# Substitutions in a minibinder directed at the VPS9 domain of Ras and Rab interactor 3

The target was the VPS9 domain of mouse Ras and Rab interactor 3.

Target sequence: HSRDGSLQQLKENQLVVLATTTTDLGVTTSVPEVAVMEKILQKLTSMHKAYSPGKKISILLKTCKLIYDSMALGNPGKPYGADDFLPVLMYVLARSNLTEMLLNVEYMMELMDPALQLGEGSYYLTTTYGALEHIKNYDKITVT

Starting binder sequence: SPLAFLRYILDVFFQRYLRFRRRARGPAEKRRAALKYASLAIALARGYMERTNFSEDERREVRRMVVDFTRRAGLSEDDVAFFRRLLD

Here is the predicted structure of the unmutated complex.
């Protein structure tokens, strides 16, 4: 009955996703190695600190490209699509500050420059929001 | 499936649009919200079409979902045609 209930559900399901194997998440490629994951998380922290939606979107785009690079490194020569990217993005997001992530993604969507709305950054922005919503509604794990 | 996930997220965006529409102070703000969320929906749909090997039938369904989104958002048929062409 509140916005706090939505954030609570996200944080609860973050724990469920963290406990889920990469196979069960649907990862068919590779996740970032520890050093690359640290860089990704530092970039996300920088994104949360940036003042403008345009700067935040730029950092998000660069972060998503690091994720793609990690997928390519583990699986050289293979093309990757949106359905390969999403599980790895969920893996990364579950290891990040999801409260900050959701707040900043919503901020970017509401205040982004219209000139950017049809660009590549908008694709990554909307995909990230979709991944956060999927985590919030994650129900593939049966608790026993 | 990629198509099922795309449909799911478009519905999420439409529900978010409806929340902003309820708070809008008049027709201009309603139109601004509709154009914003239609543009976001299209960016997502285009990104999926560029990055997913959809069949021609699946590509038609993506276009239909975007047309449906824009019509339900109350955009004019000229706007609907404009947004549909961005997926060609």

All structures and binding outcomes described here were predicted computationally, and none was measured.

## 1. F13L, A33K and L40Q

In the starting binder, Phe13 on helix 1 lay against target Met109, Thr126 and Tyr129. On helix 2, Leu40 touched Met109 and Thr126, while Ala33 had no stable partner. Once F13L, A33K and L40Q were introduced, the binder was predicted to bind far more tightly, and this variant became the template for further substitutions.

Leu13 retained only Thr126, Lys33 formed a salt bridge with target Glu110, and Gln40 hydrogen-bonded to target Gln117 and the Met109 backbone. Pairing these polar groups probably helped, although no substitution could be credited individually.

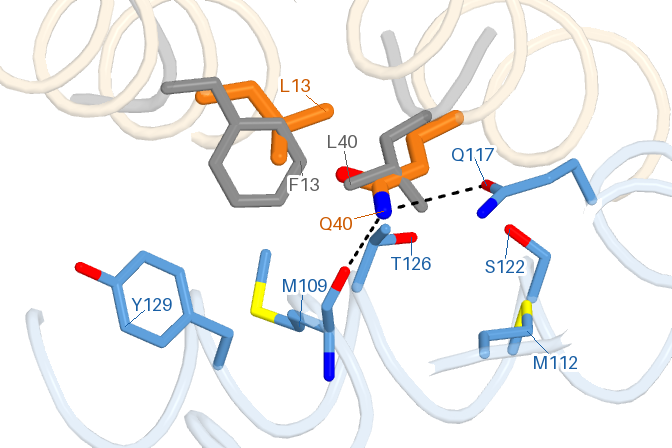
L40Q and F13L near target Met109, Gln117, Thr126 and Tyr129, with old side chains gray, new ones orange and target residues blue. In every panel, a dashed line is a polar contact in that particular model; a bond that most other predictions lack is treated as absent in the text.

## 2. Y37H

Tyr37, on binder helix 2, hydrogen-bonded to target Glu110. Y37H left predicted affinity essentially unchanged, and the template was retained. The shorter histidine made no persistent contact, suggesting that this hydrogen bond was dispensable.

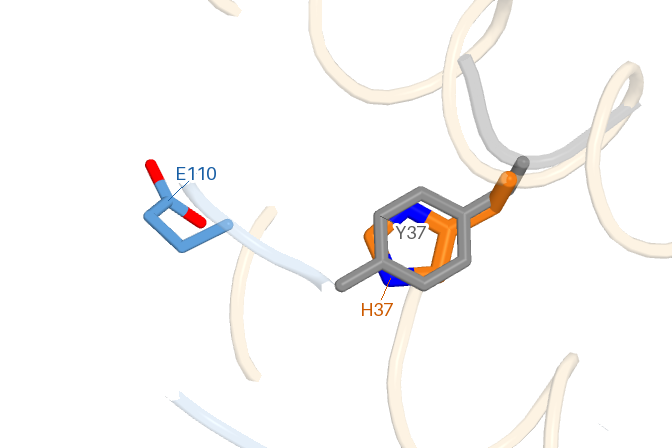
Y37H beside target Glu110.

## 3. P2T, Q40T and G47L

Binder Pro2, early in helix 1, rested on target Asp83; Gln40 engaged Met109, Gln117 and Thr126; and Gly47, on helix 2, grazed Tyr123. Modelled together, P2T, Q40T and G47L appeared to impair binding severely and were discarded.

The binder shifted on the target. Thr2 only brushed Ala82 and Asp83, Thr40 touched Met112 without the glutamine's hydrogen bonds, and Leu47 met Gly119. Lost reach at position 40 or added bulk at 47 could have caused the displacement.

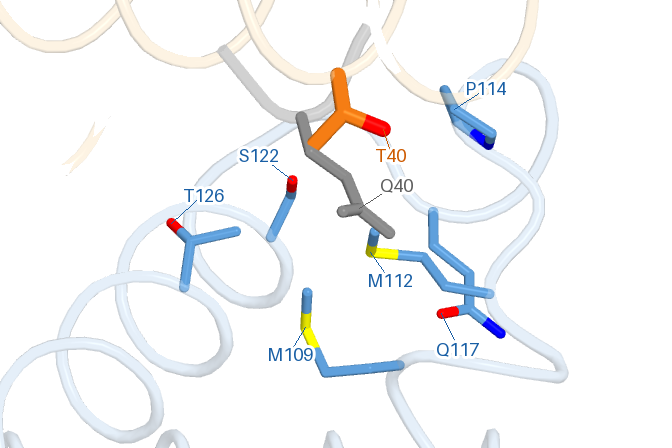
Q40T among target Met109, Met112, Gln117 and Thr126.

## 4. P2A

Binder Pro2, which contacted target Asp83, was next replaced alone. With P2A in place, the binder was predicted to bind slightly more tightly, and the substitution entered the template. Alanine also rested on Asp83, so the contacts did not explain the small gain.

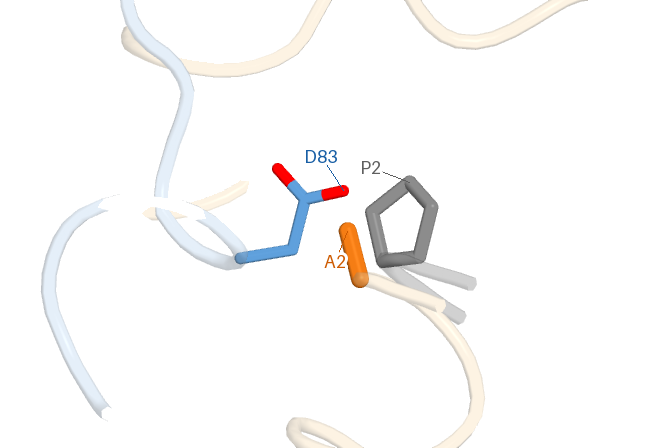
P2A beside target Asp83.

## 5. K36L, R46A and Y48W

On binder helix 2, Lys36 bonded to both the side chain and backbone of target Glu110 and touched Gln117. Arg46 hydrogen-bonded to the target's Leu118 backbone, and Tyr48 lay on its Ala82 and Tyr123. K36L, R46A and Y48W left computed affinity about the same and were not retained.

Leu36 kept only Gln117, Ala46 lost contact, and Trp48 preserved the tyrosine's packing while reaching target Asp83 and hydrogen-bonding to Thr127. Either the lost polar bonds mattered little or the new contacts offset them.

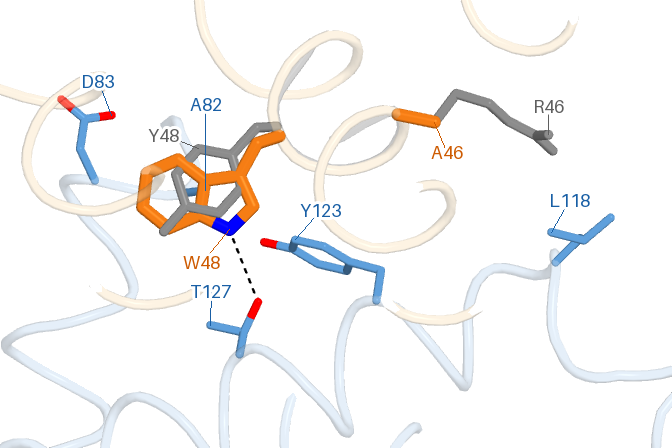
Y48W and R46A with target Ala82, Asp83, Leu118, Tyr123 and Thr127.

## 6. F5R, Y48F and R51H

Phe5, on binder helix 1, covered target Asp83, Leu86 and Pro87. On helix 2, Tyr48 touched target Ala82 and Tyr123, while Arg51 leaned on Tyr123 and paired with Glu120. In the model, F5R, Y48F and R51H appeared to leave binding unaffected, so the template stood.

Arg5 and Phe48 preserved the earlier packing, and Arg5 added a hydrogen bond to the Asp83 backbone. His51 lost the salt bridge but gained target Tyr68 and a backbone hydrogen bond with Ala82, plausibly an even exchange.

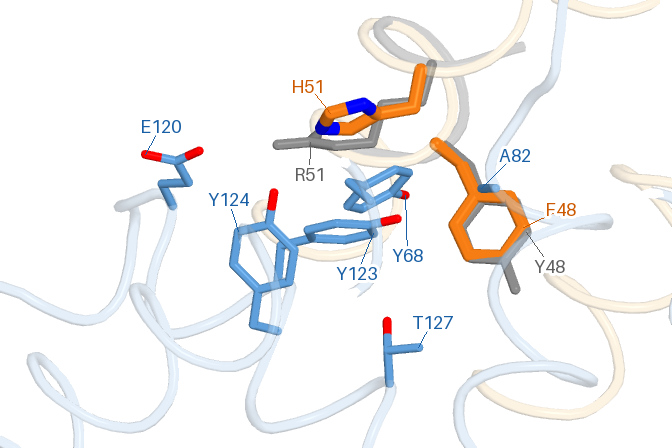
R51H and Y48F with target Tyr68, Ala82, Glu120 and Tyr123.

## 7. S1H, S39H and A43L

The binder's terminal Ser1 grazed target Asp83. On helix 2, Ser39 contacted target Gln117 and Leu118, and Ala43 sat against Leu118 and Ser122. Once S1H, S39H and A43L were made, the binder was expected to bind more loosely, and the variant was set aside.

His1 remained peripheral, whereas His39 moved onto target Pro114 and Ala115, and Leu43 touched Pro114 and Ser122. Both had lost Leu118, suggesting that larger side chains fitted poorly beside this target loop.

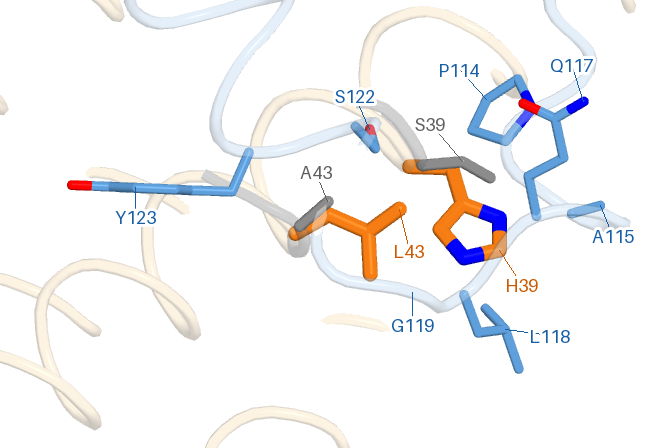
A43L and S39H near target Pro114, Ala115, Gln117, Leu118 and Ser122.

## 8. L86Y

The binder's own Leu86, on helix 4, contacted target Leu118. L86Y made no appreciable difference to predicted affinity and was not kept. Tyrosine met the same residue, so this position apparently had room for a ring without benefiting from one.

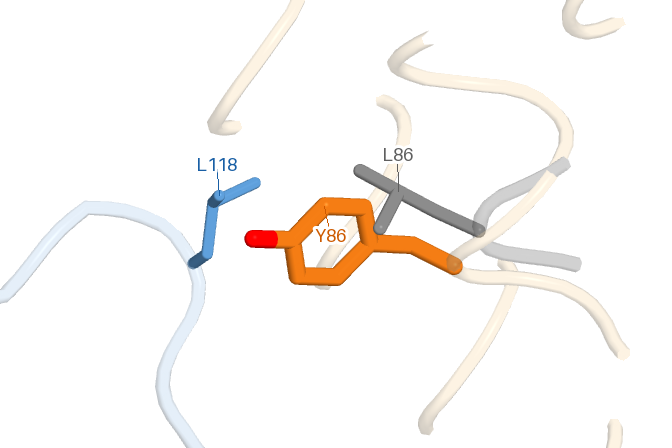
L86Y beside target Leu118.

## 9. F5Q, F20L and F82Y

On binder helix 1, Phe5 lay over target Asp83, Leu86 and Pro87, and Phe20 against Glu110; binder Phe82, on helix 4, had no lasting target contact. When modelled, F5Q, F20L and F82Y appeared to enhance binding, and all three joined the template.

Gln5 hydrogen-bonded to the Asp83 backbone and still touched target Leu86, while Leu20 and Tyr82 only skimmed Glu110 and Leu118, respectively. Binder Arg51 gained a backbone hydrogen bond with target Ala82. These bonds may have helped, but similar ones accompanied no gain in variant 6, leaving the cause uncertain.

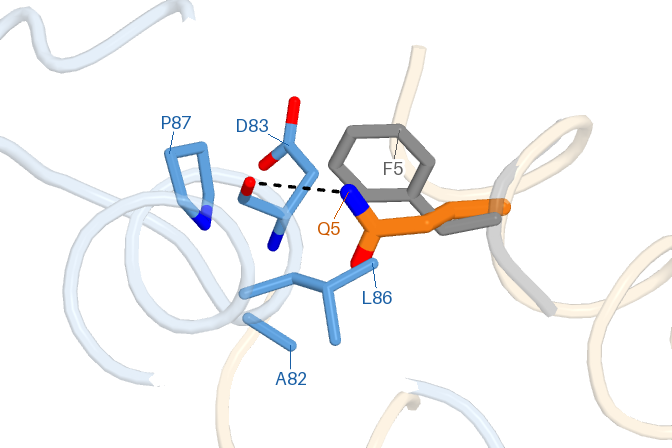
F5Q with target Ala82, Asp83, Leu86 and Pro87.

## 10. Q5R, K36M and Y48F

Binder Gln5 engaged target Asp83 and Leu86, Lys36 engaged Glu110 and Gln117, and Tyr48 rested on Ala82 and Tyr123. Carrying Q5R, K36M and Y48F, the binder was predicted to bind much as before, and the template was unchanged.

Arg5 formed a salt bridge with Asp83, Met36 touched Glu110 without bonding to it, and Phe48 packed as tyrosine had. One ion pair may have replaced another, and the tyrosine hydroxyl again seemed unnecessary.

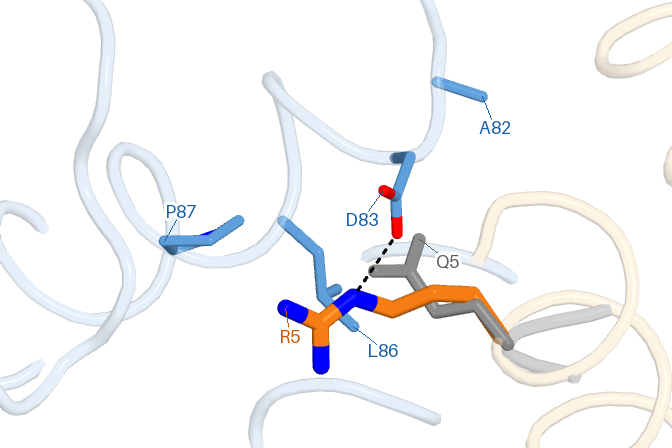
Q5R with target Ala82, Asp83, Leu86 and Pro87.

## 11. Y8L, I9T and Y48V

On binder helix 1, Tyr8 lay against target His134 and hydrogen-bonded to its backbone, while Ile9 covered Gly130. Binder Tyr48 spanned target Ala82 and Tyr123. Y8L, I9T and Y48V slightly weakened predicted affinity and were not carried forward.

Leu8 lost stable contact, Thr9 only brushed Thr126 and Gly130, and Val48 reached Ala82 but not Tyr123. The smaller side chains probably filled the interface less completely.

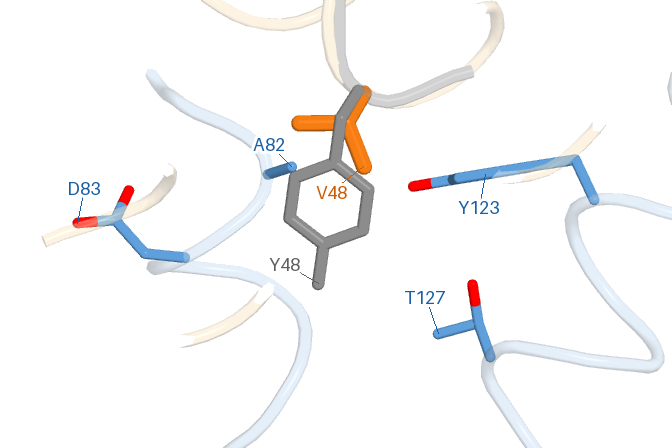
Y48V with target Ala82, Asp83, Tyr123 and Thr127.

## 12. T52S

Thr52, in the binder loop after helix 2, hydrogen-bonded to the backbone of target Ala82. Modelled alone, T52S appeared to have little effect on binding, and threonine was retained. Serine made only marginal contact with Ala82, implying that the hydrogen bond contributed little.

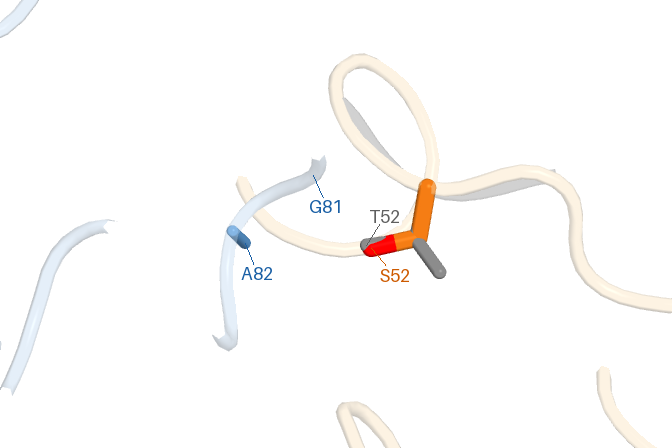
T52S beside target Gly81 and Ala82.

## 13. V12L, A43W and G47V

Val12, on binder helix 1, contacted target Tyr129 and Glu133. Binder Ala43 sat against target Leu118 and Ser122, and Gly47 lightly touched Tyr123. After V12L, A43W and G47V, the binder was predicted to bind more loosely, so the template was kept.

Leu12 exchanged Tyr129 for Gly130, Trp43 exchanged Leu118 for Gly119, and Val47 pressed on Tyr123. As in variants 3 and 7, bulk on this face of helix 2 may have hindered a close fit, although an effect of Leu12 could not be excluded.

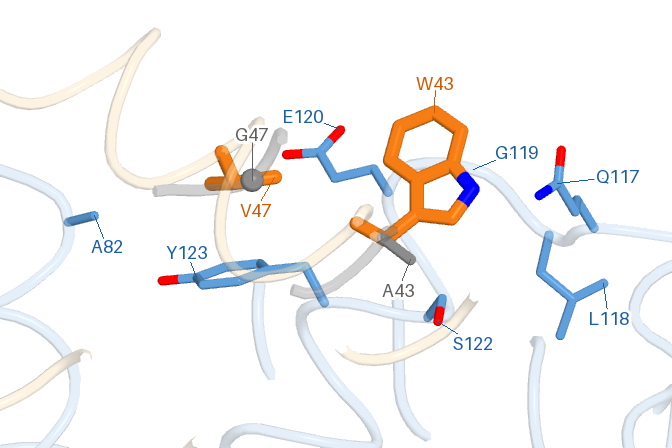
A43W and G47V near target Leu118, Gly119, Ser122 and Tyr123.

## 14. K36L, Q40R and T52S

Binder Lys36 bonded to target Glu110 and touched Gln117, Gln40 bonded to the Met109 backbone and touched Thr126, and Thr52 bonded to the Ala82 backbone. K36L, Q40R and T52S left computed affinity roughly where it was and were not adopted.

Leu36 and Ser52 lost those bonds, but Arg40 maintained the one to Met109 and added another to Gln117. A long hydrogen-bond donor therefore seemed able to stand in for glutamine.

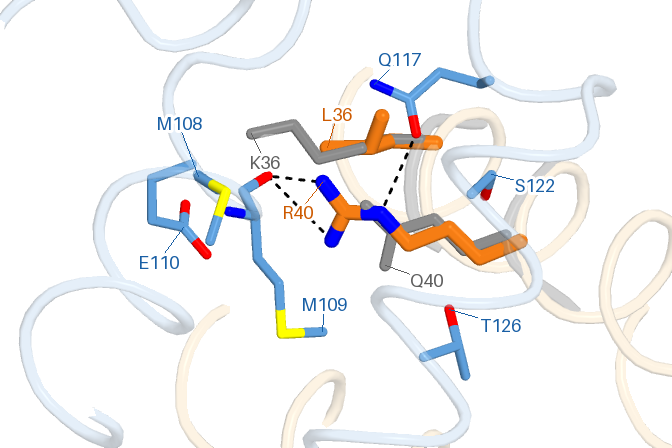
Q40R and K36L with target Met109, Glu110, Gln117 and Thr126.

## The final design and the preferences of the target

Variant 9 was the best overall. It carried P2A, F5Q, F13L, F20L, A33K, L40Q and F82Y, and was predicted to bind far better than the starting design.

Final binder sequence: SALAQLRYILDVLFQRYLRLRRRARGPAEKRRKALKYASQAIALARGYMERTNFSEDERREVRRMVVDFTRRAGLSEDDVAYFRRLLD

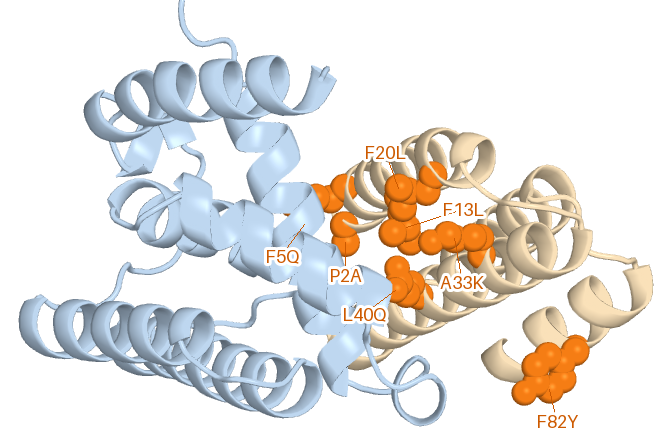
The final complex, with the target pale blue, the binder pale orange and side chains differing from the start shown as orange spheres.

Binder helices 1 and 2 carried most of the interface. The predictions favored a long hydrogen-bond donor at position 40, glutamine or arginine, that reached the backbone of target Met109. Nearby, binder Arg16, Lys33 and Lys36 supplied positive charge to the target's acidic patch at Glu106 and Glu110, although Lys36 appeared replaceable. Beside target Asp83, alanine was slightly preferred at binder position 2, and glutamine or arginine suited position 5.

The predictions also favored retaining binder Tyr8 and Ile9 against target His134 and Gly130, an aromatic ring at position 48 against target Ala82 and Tyr123, and small residues at 39, 43 and 47 facing the target segment from Gln117 to Tyr123. Because these positions were changed in combination, their individual roles remained inferences. On that evidence, the changes to avoid were shortening the side chain at 40, trimming those at 8, 9 and 48 together, and adding bulk at 39, 43 or 47.